# Editing a nanobody against a DNA polymerase beta domain protein

The target is a region of a DNA polymerase beta domain protein.

Target sequence: MQAIKEQNLKEQVFEFLKTHKDELYEKFGVLHGGFFGSVAKGKEKENSDIDIYVEIEYSRIDLNAYLELIEYLEKAFKRKVDIITSNQLKHMRNHYKQNIIKNEIIHVF

Starting nanobody: QVQLQESGGGLVQAGGSLRLSCAVSGITDDFYDGYWYRQAPGKQRELVAIIFNDGHTMYADSAKGRFTISRDNTKNTVYLQMDNLKPEDTAVYYCNANEFKRNYWGQGTQVTVSS

Computed backbone of the complex, before any changes:
């Protein structure tokens, strides 16, 4: 059998977020999740950070849970993770940068 | 360039209050989140509070109910109101401004709480 199942980082991030959406909500209050940047475009380098987009229900999350969310994702992907929240993106004053990020987001859930 | 200047630290009796200020200058065209960290002697630096660019706040368990982070955008200043201070709050307090992937740090201000 010569079939080789390869999963690039983009597919790994997509599948992880999709399959763990219930845990992301229950532990961290993540209502919606996605990713953007070099990984979403398939242009990541070996040391590229993973840029994660989240909408958080703040009534369900405290500071400890917010920091644990970052660690959880970094352990899963074995890479540095940078998070942008929906509120941060919404209030971003640099509208050119804001629009680039909005157009790059792959919304998983 | 972006600079952060903390002020408002000092010596205070247990049960007292202090208000820390972090004046931010050299603003880029991006909005930033404000952070307060502290580092006690012999301990690792710990995050105390966040104020996001939309005004939403989060607090460490040790700060909840006693500390309030706030910001005044007209003065480009982030504050930490610290009430009911305890000797274990003694630390150097650091301001941090986070502009998505860019971090700017102040030099710190000493807070000492005597019993």
């Amino acid at each position: 059998m010569q079939a080789i199942k390869e999963q690039n980082l983009k597919e790994q991030v997509f599948e992880f977020l999709k399959t763990h959406k219930d845990e992301l909500y229950e532990k961290f209050g993540v209502l919606h999740g996605g990713f953007f940047g070099s990984v979403a475009k398939g242009k990541e380098k070996e040391n590229s950070d993973i840029d994660i987009y989240v909408e958080i229900e703040y009534s369900r999350i405290d500071l400890n849970a917010y920091l644990e969310l970052i660690e959880y994702l970094e352990k899963a992907f074995k890479r540095k993770v940078d998070i942008i929240t929906s509120n941060q993106l919404k209030h971003m004053r640099n509208h050119y940068k804001q629009n680039i990020i909005k157009n790059e987001i792959i919304h998983v859930f | 360039q972006v600079q952060l200047q903390e002020s408002g630290g000092g010596l205070v009796q247990a049960g007292g209050s202090l208000r820390l200020s972090c004046a931010v200058s050299g603003i880029t065209d991006d909005f930033y989140d404000g952070y307060w960290y502290r580092q006690a002697p012999g301990k690792q630096r710990e995050l105390v509070a966040i104020i996001f660019n939309d005004g939403h706040t989060m607090y460490a368990d040790s700060a909840k109910g006693r500390f309030t982070i706030s910001r005044d955008n007209t003065k480009n200043t982030v504050y930490l109101q610290m009430d009911n201070l305890k000797p274990e709050d003694t630390a150097v307090y650091y301001c941090n401004a986070n502009e998505f992937k860019r971090n700017y740090w102040g030099q710190g201000t000493q807070v000492t709480v005597s019993s």

The target's site includes a largely hydrophobic patch (Y58, L63, Y66, L67), a helix-and-loop stretch rich in polar side chains (N87 to K97), and strands bearing both nonpolar F36 and I84 and acidic D51 and D82. The nanobody meets it with its framework and its binding loops, CDR1, CDR2 and CDR3. Numbering is sequential along each chain and follows no antibody scheme.

All structures and binding effects here are computed rather than measured. Each mutant is made from and compared with the template, the best design so far, and every edit is in the binder.

## F31Y

Is F31Y, in CDR1, harmful or helpful to the complex?

Prediction: Neither; roughly neutral. The ring, now carrying a hydroxyl, trades target R93 for M92. Binder F100 gains target I83, while CDR2 loses contacts with target Q88 and H91, so gains and losses may cancel. The starting design remains the template.

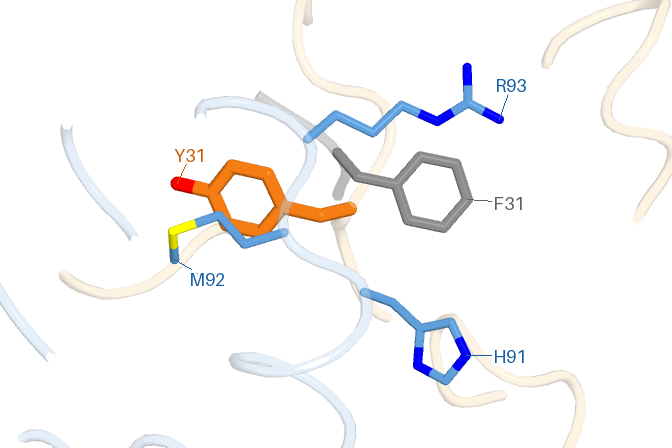
F31Y near target H91, M92 and R93, with the old side chain gray, the new one orange and target residues blue. Dashes in these pictures mark polar contacts in a single prediction; the text counts only contacts that most of the models share.

## D30G, M58F and N98K

Which label fits D30G (CDR1), M58F (CDR2) and N98K (CDR3) together: beneficial, detrimental or neutral?

Prediction: Beneficial. Binder F58 keeps methionine's contacts with target Y58, L63 and Y66 and adds I61 and D62, suggesting that a ring covers this patch more fully. Where binder D30 had no lasting partner, the G30 backbone hydrogen-bonds to target R93. Position 98 has no persistent contact before or after. No edit can be credited alone, and all three enter the template.

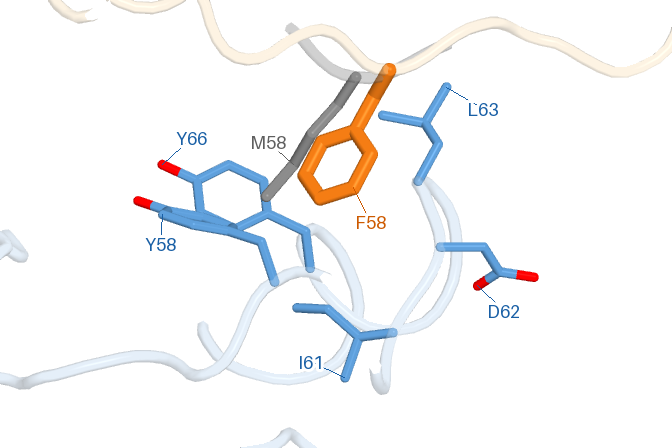
M58F among target Y58, I61, D62, L63 and Y66.

## D29W and H56K

Is binding preserved, improved or reduced following D29W in CDR1 and H56K in CDR2?

Prediction: Greatly reduced. Binder D29 forms a salt bridge with target K97 and a backbone hydrogen bond with N94; bulky, uncharged tryptophan keeps neither. Lysine, like histidine, touches target Y58. The nanobody shifts, and its F31 leaves target M92. The lost charge pair may matter, but either edit could contribute.

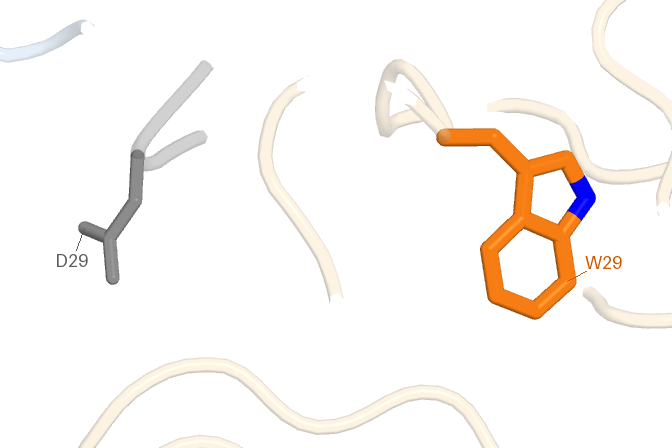
D29W, with the old binder overlaid on the new pose and no target residue near enough to draw.

## F31L, F52Y and F100S

Do F31L (CDR1), F52Y (CDR2) and F100S (CDR3) harm or help the complex?

Prediction: Very harmful. In the template, F31 meets target Q88 and M92, F52 meets target Y58 and Y66, and F100 lies across target F36, D51, D82, I83 and I84. The mutant cannot be placed reliably, so its contacts are unknown. Replacing a broadly engaged ring with small, polar serine is one plausible cost.

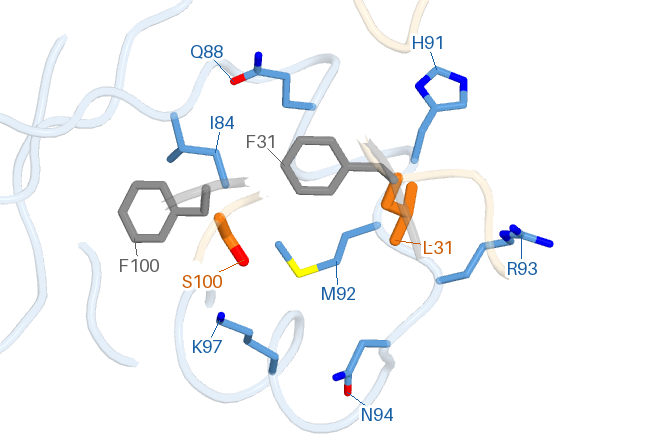
F100S and F31L overlaid on the earlier pose, near target I84, Q88, M92 and K97.

## F31L and F100I

Is pairing F31L with F100I beneficial, detrimental or neutral?

Prediction: Strongly detrimental. Binder L31 keeps target M92 but loses Q88. Binder I100 touches target I84 and M92, giving up the other strand contacts, while binder N53 gains target Q88. Both replacements are hydrophobic, so ring size or shape probably matters at one or both positions.

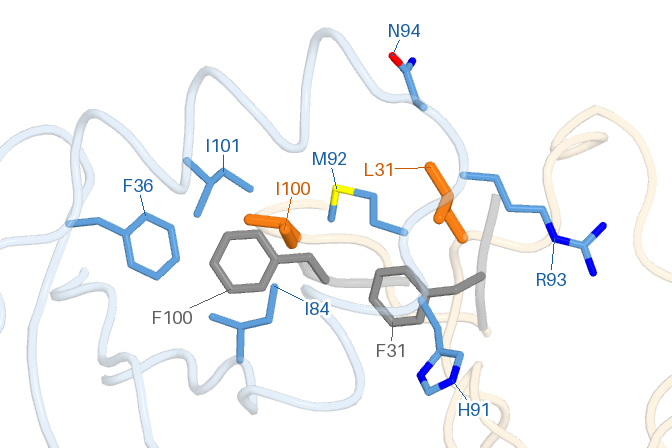
F100I and F31L near target F36, I84, M92 and I101.

## D29I

Does D29I alone preserve, improve or reduce binding?

Prediction: Binding is reduced. Isoleucine loses the salt bridge to target K97 and the backbone bond to N94. Binder F31 moves from target M92 to R93, and binder N53 gains a hydrogen bond to the target's Q88 backbone. This isolated edit suggests that an acid facing the target's lysine helps anchor CDR1.

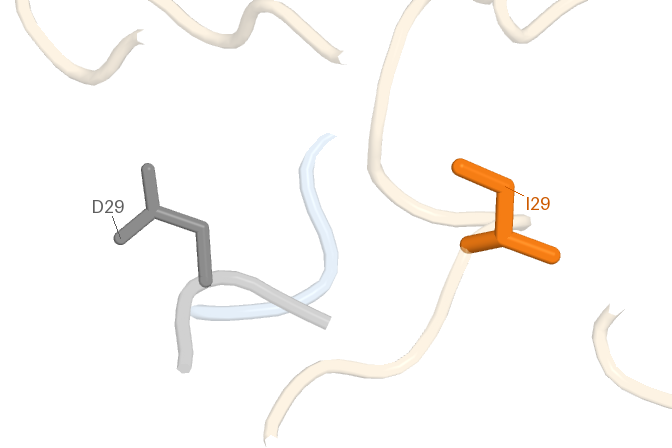
D29I, with the old binder overlaid on the new pose and no target residue within drawing range.

## F52A and K101G

Are F52A in CDR2 and K101G in CDR3 jointly harmful or helpful?

Prediction: Very harmful. Alanine removes the ring that rests against target Y58 and Y66. Glycine removes the side chain that forms a salt bridge with target D51 and touches D82. No dependable arrangement of the complex emerges, and this mutant cannot separate the two effects.

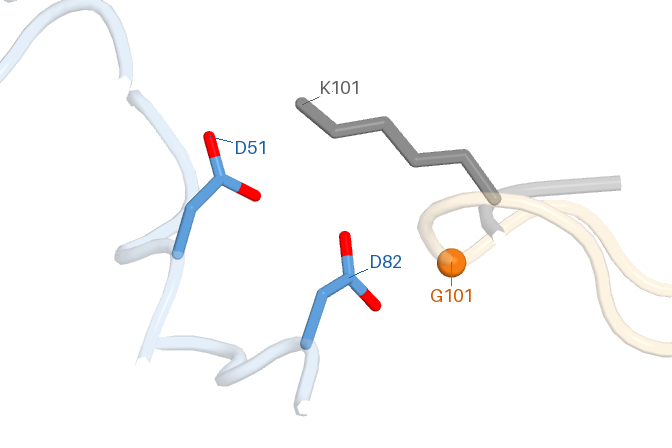
K101G beside target D51 and D82.

## G30W and H56R

Choose one label for G30W with H56R: beneficial, detrimental or neutral?

Prediction: Strongly detrimental. The backbone hydrogen bond from binder G30 to target R93 gives way to a glancing tryptophan contact, while binder R56 still meets target Y58. Bulk may hinder the close approach of CDR1, though replacing histidine could also be costly.

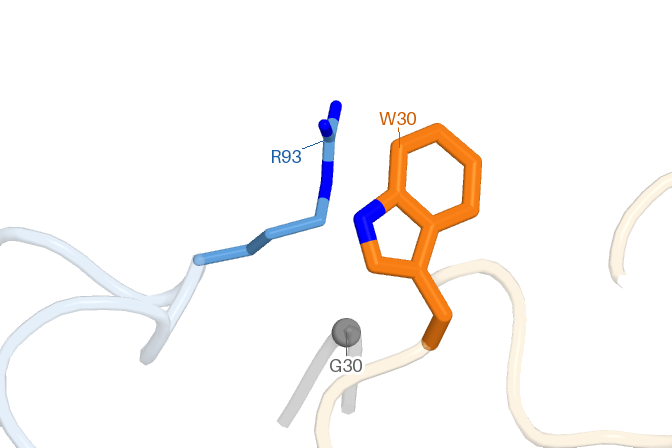
G30W near target R93, with the old binder overlaid on the new pose.

## F31I and I50D

Is binding preserved, improved or reduced after F31I in CDR1 and I50D in CDR2?

Prediction: Reduced. Binder I31 retains target Q88 and M92 and adds H91. Binder I50 sits against target L63 and Y66, whereas aspartate only grazes L63. Framework L47 also loses target L67, and binder F58 loses target Y66. A charge probably suits this hydrophobic patch poorly, although I50D is not tested alone.

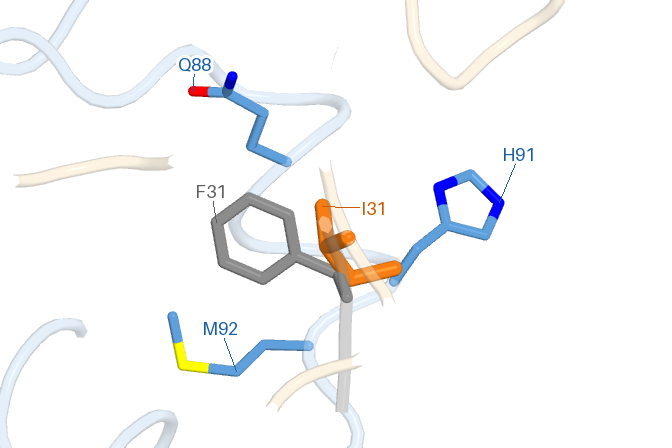
F31I beside target Q88, H91 and M92.

## H56I and F100N

Is combining H56I with F100N harmful or helpful?

Prediction: Harmful. Binder N100 hydrogen-bonds to target K97 in place of phenylalanine's strand contacts, while position 56 stays against target Y58. The binder gains contacts with target N94 and Q88, but its L47 and I50 lose target L67 and Y66, respectively. A polar bond may be a poor substitute for the ring, though both edits could contribute.

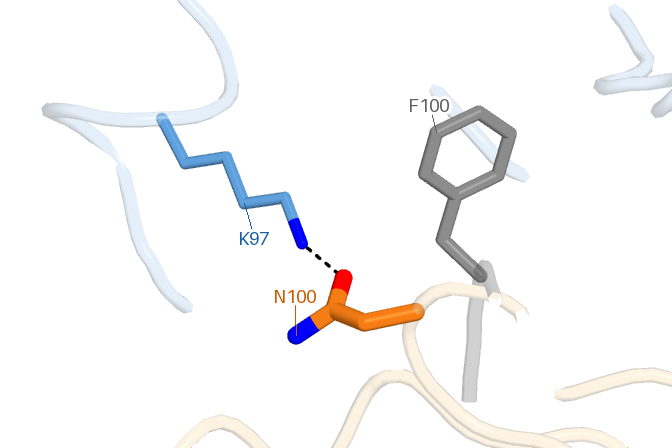
F100N near target K97, with the old binder overlaid on the new pose.

## G30D, D54H and H56M

Is G30D in CDR1, with D54H and H56M in CDR2, beneficial, detrimental or neutral?

Prediction: Detrimental. Restored D30 replaces the backbone bond to target R93 with a salt bridge, but binder D29 loses its bridge to target K97. Binder H54 touches target N87, Q88 and H91 without aspartate's hydrogen bond to N87. Binder M56 retains target Y58, and binder F52 gains target Q88. The added contacts apparently fail to offset the other changes.

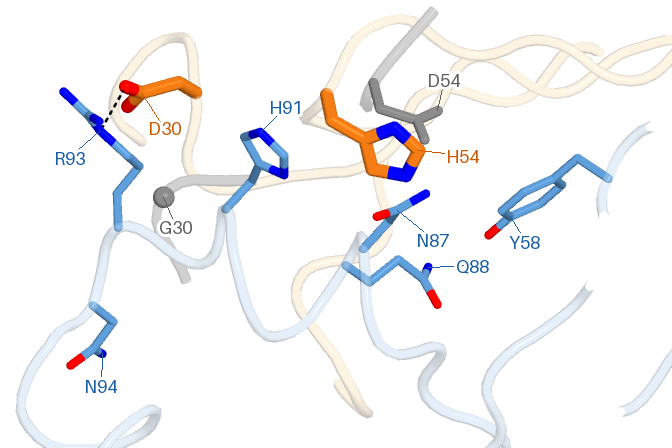
D54H and G30D near target N87, Q88, H91 and R93.

## H56I

Is binding preserved, improved or reduced by H56I on its own?

Prediction: Reduced. Both side chains touch target Y58, so the contacts do not explain the difference. Histidine's flat, polar ring may suit the tyrosine better than a branched chain does. Earlier mutants that replace H56 may owe part of their decline to this position.

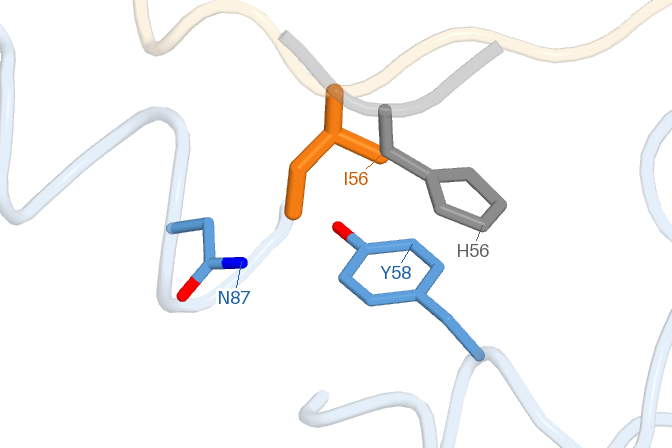
H56I beside target Y58 and N87.

## D33N, D54A and H56I

Does D33N in CDR1, joined by D54A and H56I, harm or help the complex?

Prediction: Harmful. Binder N33 keeps the hydrogen bond to target Q88. Binder A54 touches target N87 and H91 but loses the hydrogen bond to N87, and binder I56 adds target N87 to its Y58 contact. Binder F52 and N53 gain target Q88. Since H56I is unfavorable alone, the other edits remain hard to judge.

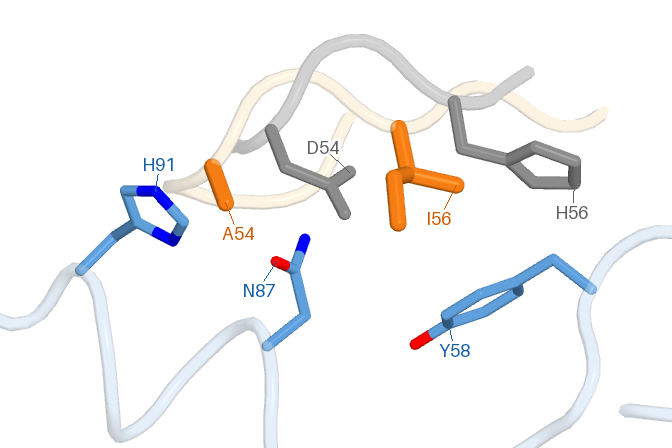
D54A and H56I near target Y58, N87 and H91.

## F58Y

Which describes F58Y in the binder's CDR2: beneficial, detrimental or neutral?

Prediction: Strongly detrimental. The phenylalanine nestles among target Y58, I61, D62, L63 and Y66, but the mutant has no trustworthy placement. The added hydroxyl may crowd this patch or be buried without a partner, though there are no new contacts to confirm either idea.

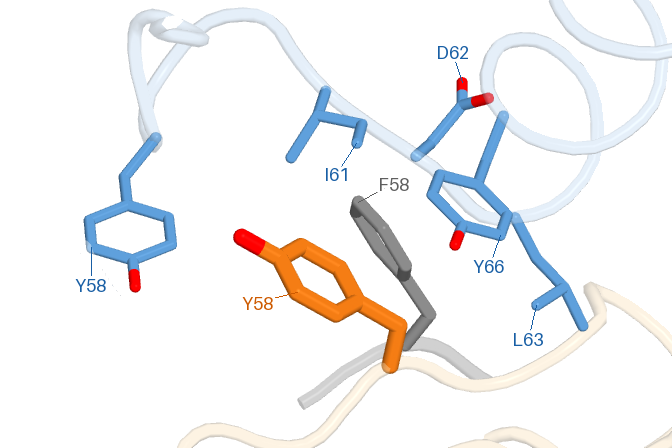
Binder F58Y among target Y58, I61, D62, L63 and Y66.

## K101G and N103E

Is binding preserved, improved or reduced following K101G and N103E in CDR3?

Prediction: Greatly improved. Glycine gives up the salt bridge to target D51 and only brushes D82, while position 103 has no lasting contact in either form. Binder F100 loses target D51 and D82, and binder D54 loses its hydrogen bond to target N87. In exchange, binder F52 reaches target Q88, and binder N53 hydrogen-bonds to that glutamine's backbone and side chain.

A more flexible CDR3 may let CDR2 settle better, but similar Q88 contacts appear in poorer mutants, so the explanation is incomplete. Neither edit is isolated, and both join the template. The result also casts suspicion on F52A in its earlier pairing with K101G.

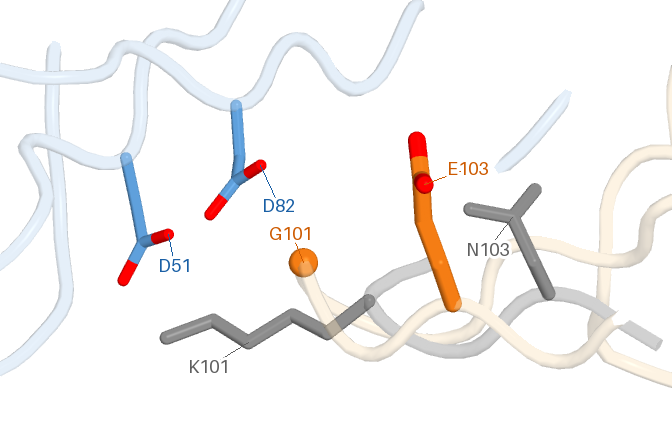
K101G and N103E, shown with target D51 and D82.

## D33N

Is D33N alone harmful or helpful to the complex?

Prediction: Helpful. The neutral amide keeps aspartate's hydrogen bond to target Q88. Binder D54 gains hydrogen bonds to target Y58 and N87, while binder F58 loses contact with target Y58. Asparagine may be easier to bury than a charge with no salt bridge to the target. The edit is carried forward.

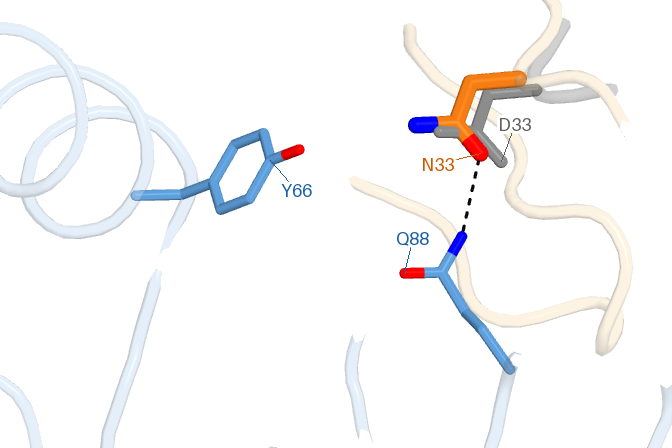
D33N beside target Y66 and Q88.

## What this target wants from a binder

The best design carries D30G, D33N, M58F, N98K, K101G and N103E. It is predicted to bind far better than the starting nanobody, with a confidently modelled interface.

Final sequence: QVQLQESGGGLVQAGGSLRLSCAVSGITDGFYNGYWYRQAPGKQRELVAIIFNDGHTFYADSAKGRFTISRDNTKNTVYLQMDNLKPEDTAVYYCNAKEFGREYWGQGTQVTVSS

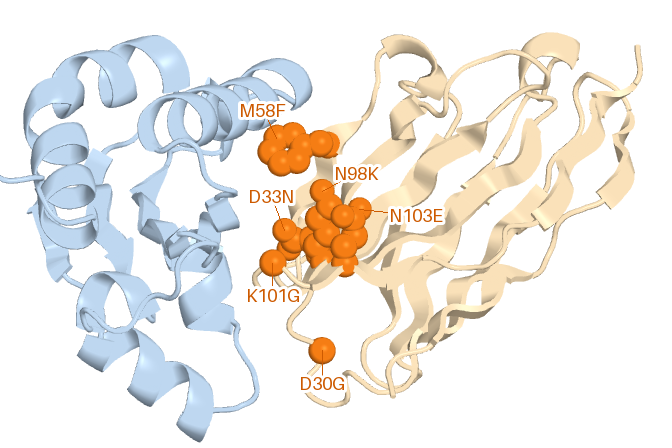
The final complex, with the target pale blue, the binder pale orange and side chains that differ from the start as orange spheres.

The predictions favor a hydrophobic binder surface of L47, I50, F52 and F58 over the patch around target L63 and Y66, with binder H56 against target Y58. They also favor keeping the rings of F100, against target F36, I84 and I101, and F31, against target I84 and M92. Tyrosine at 31 is tolerated in the starting design.

Around these, the favored polar contacts are an acid at binder position 29 facing target K97, neutral amides at 33 and 53 bonding to target Q88, and D54 bonding to target Y58 and N87. In the final model, the binder's backbone meets target R93 through T28 and D29, and target D82 through G101. Glycines at 30 and 101 are favored only as parts of combined edits.

The predictions argue most directly against a nonpolar residue at binder position 29, isoleucine at 56 and tyrosine at 58. Less certainly, because the edits come in groups, they discourage bulk at 30, charge at 50, other replacements for H56 and removing the rings at 52 or 100.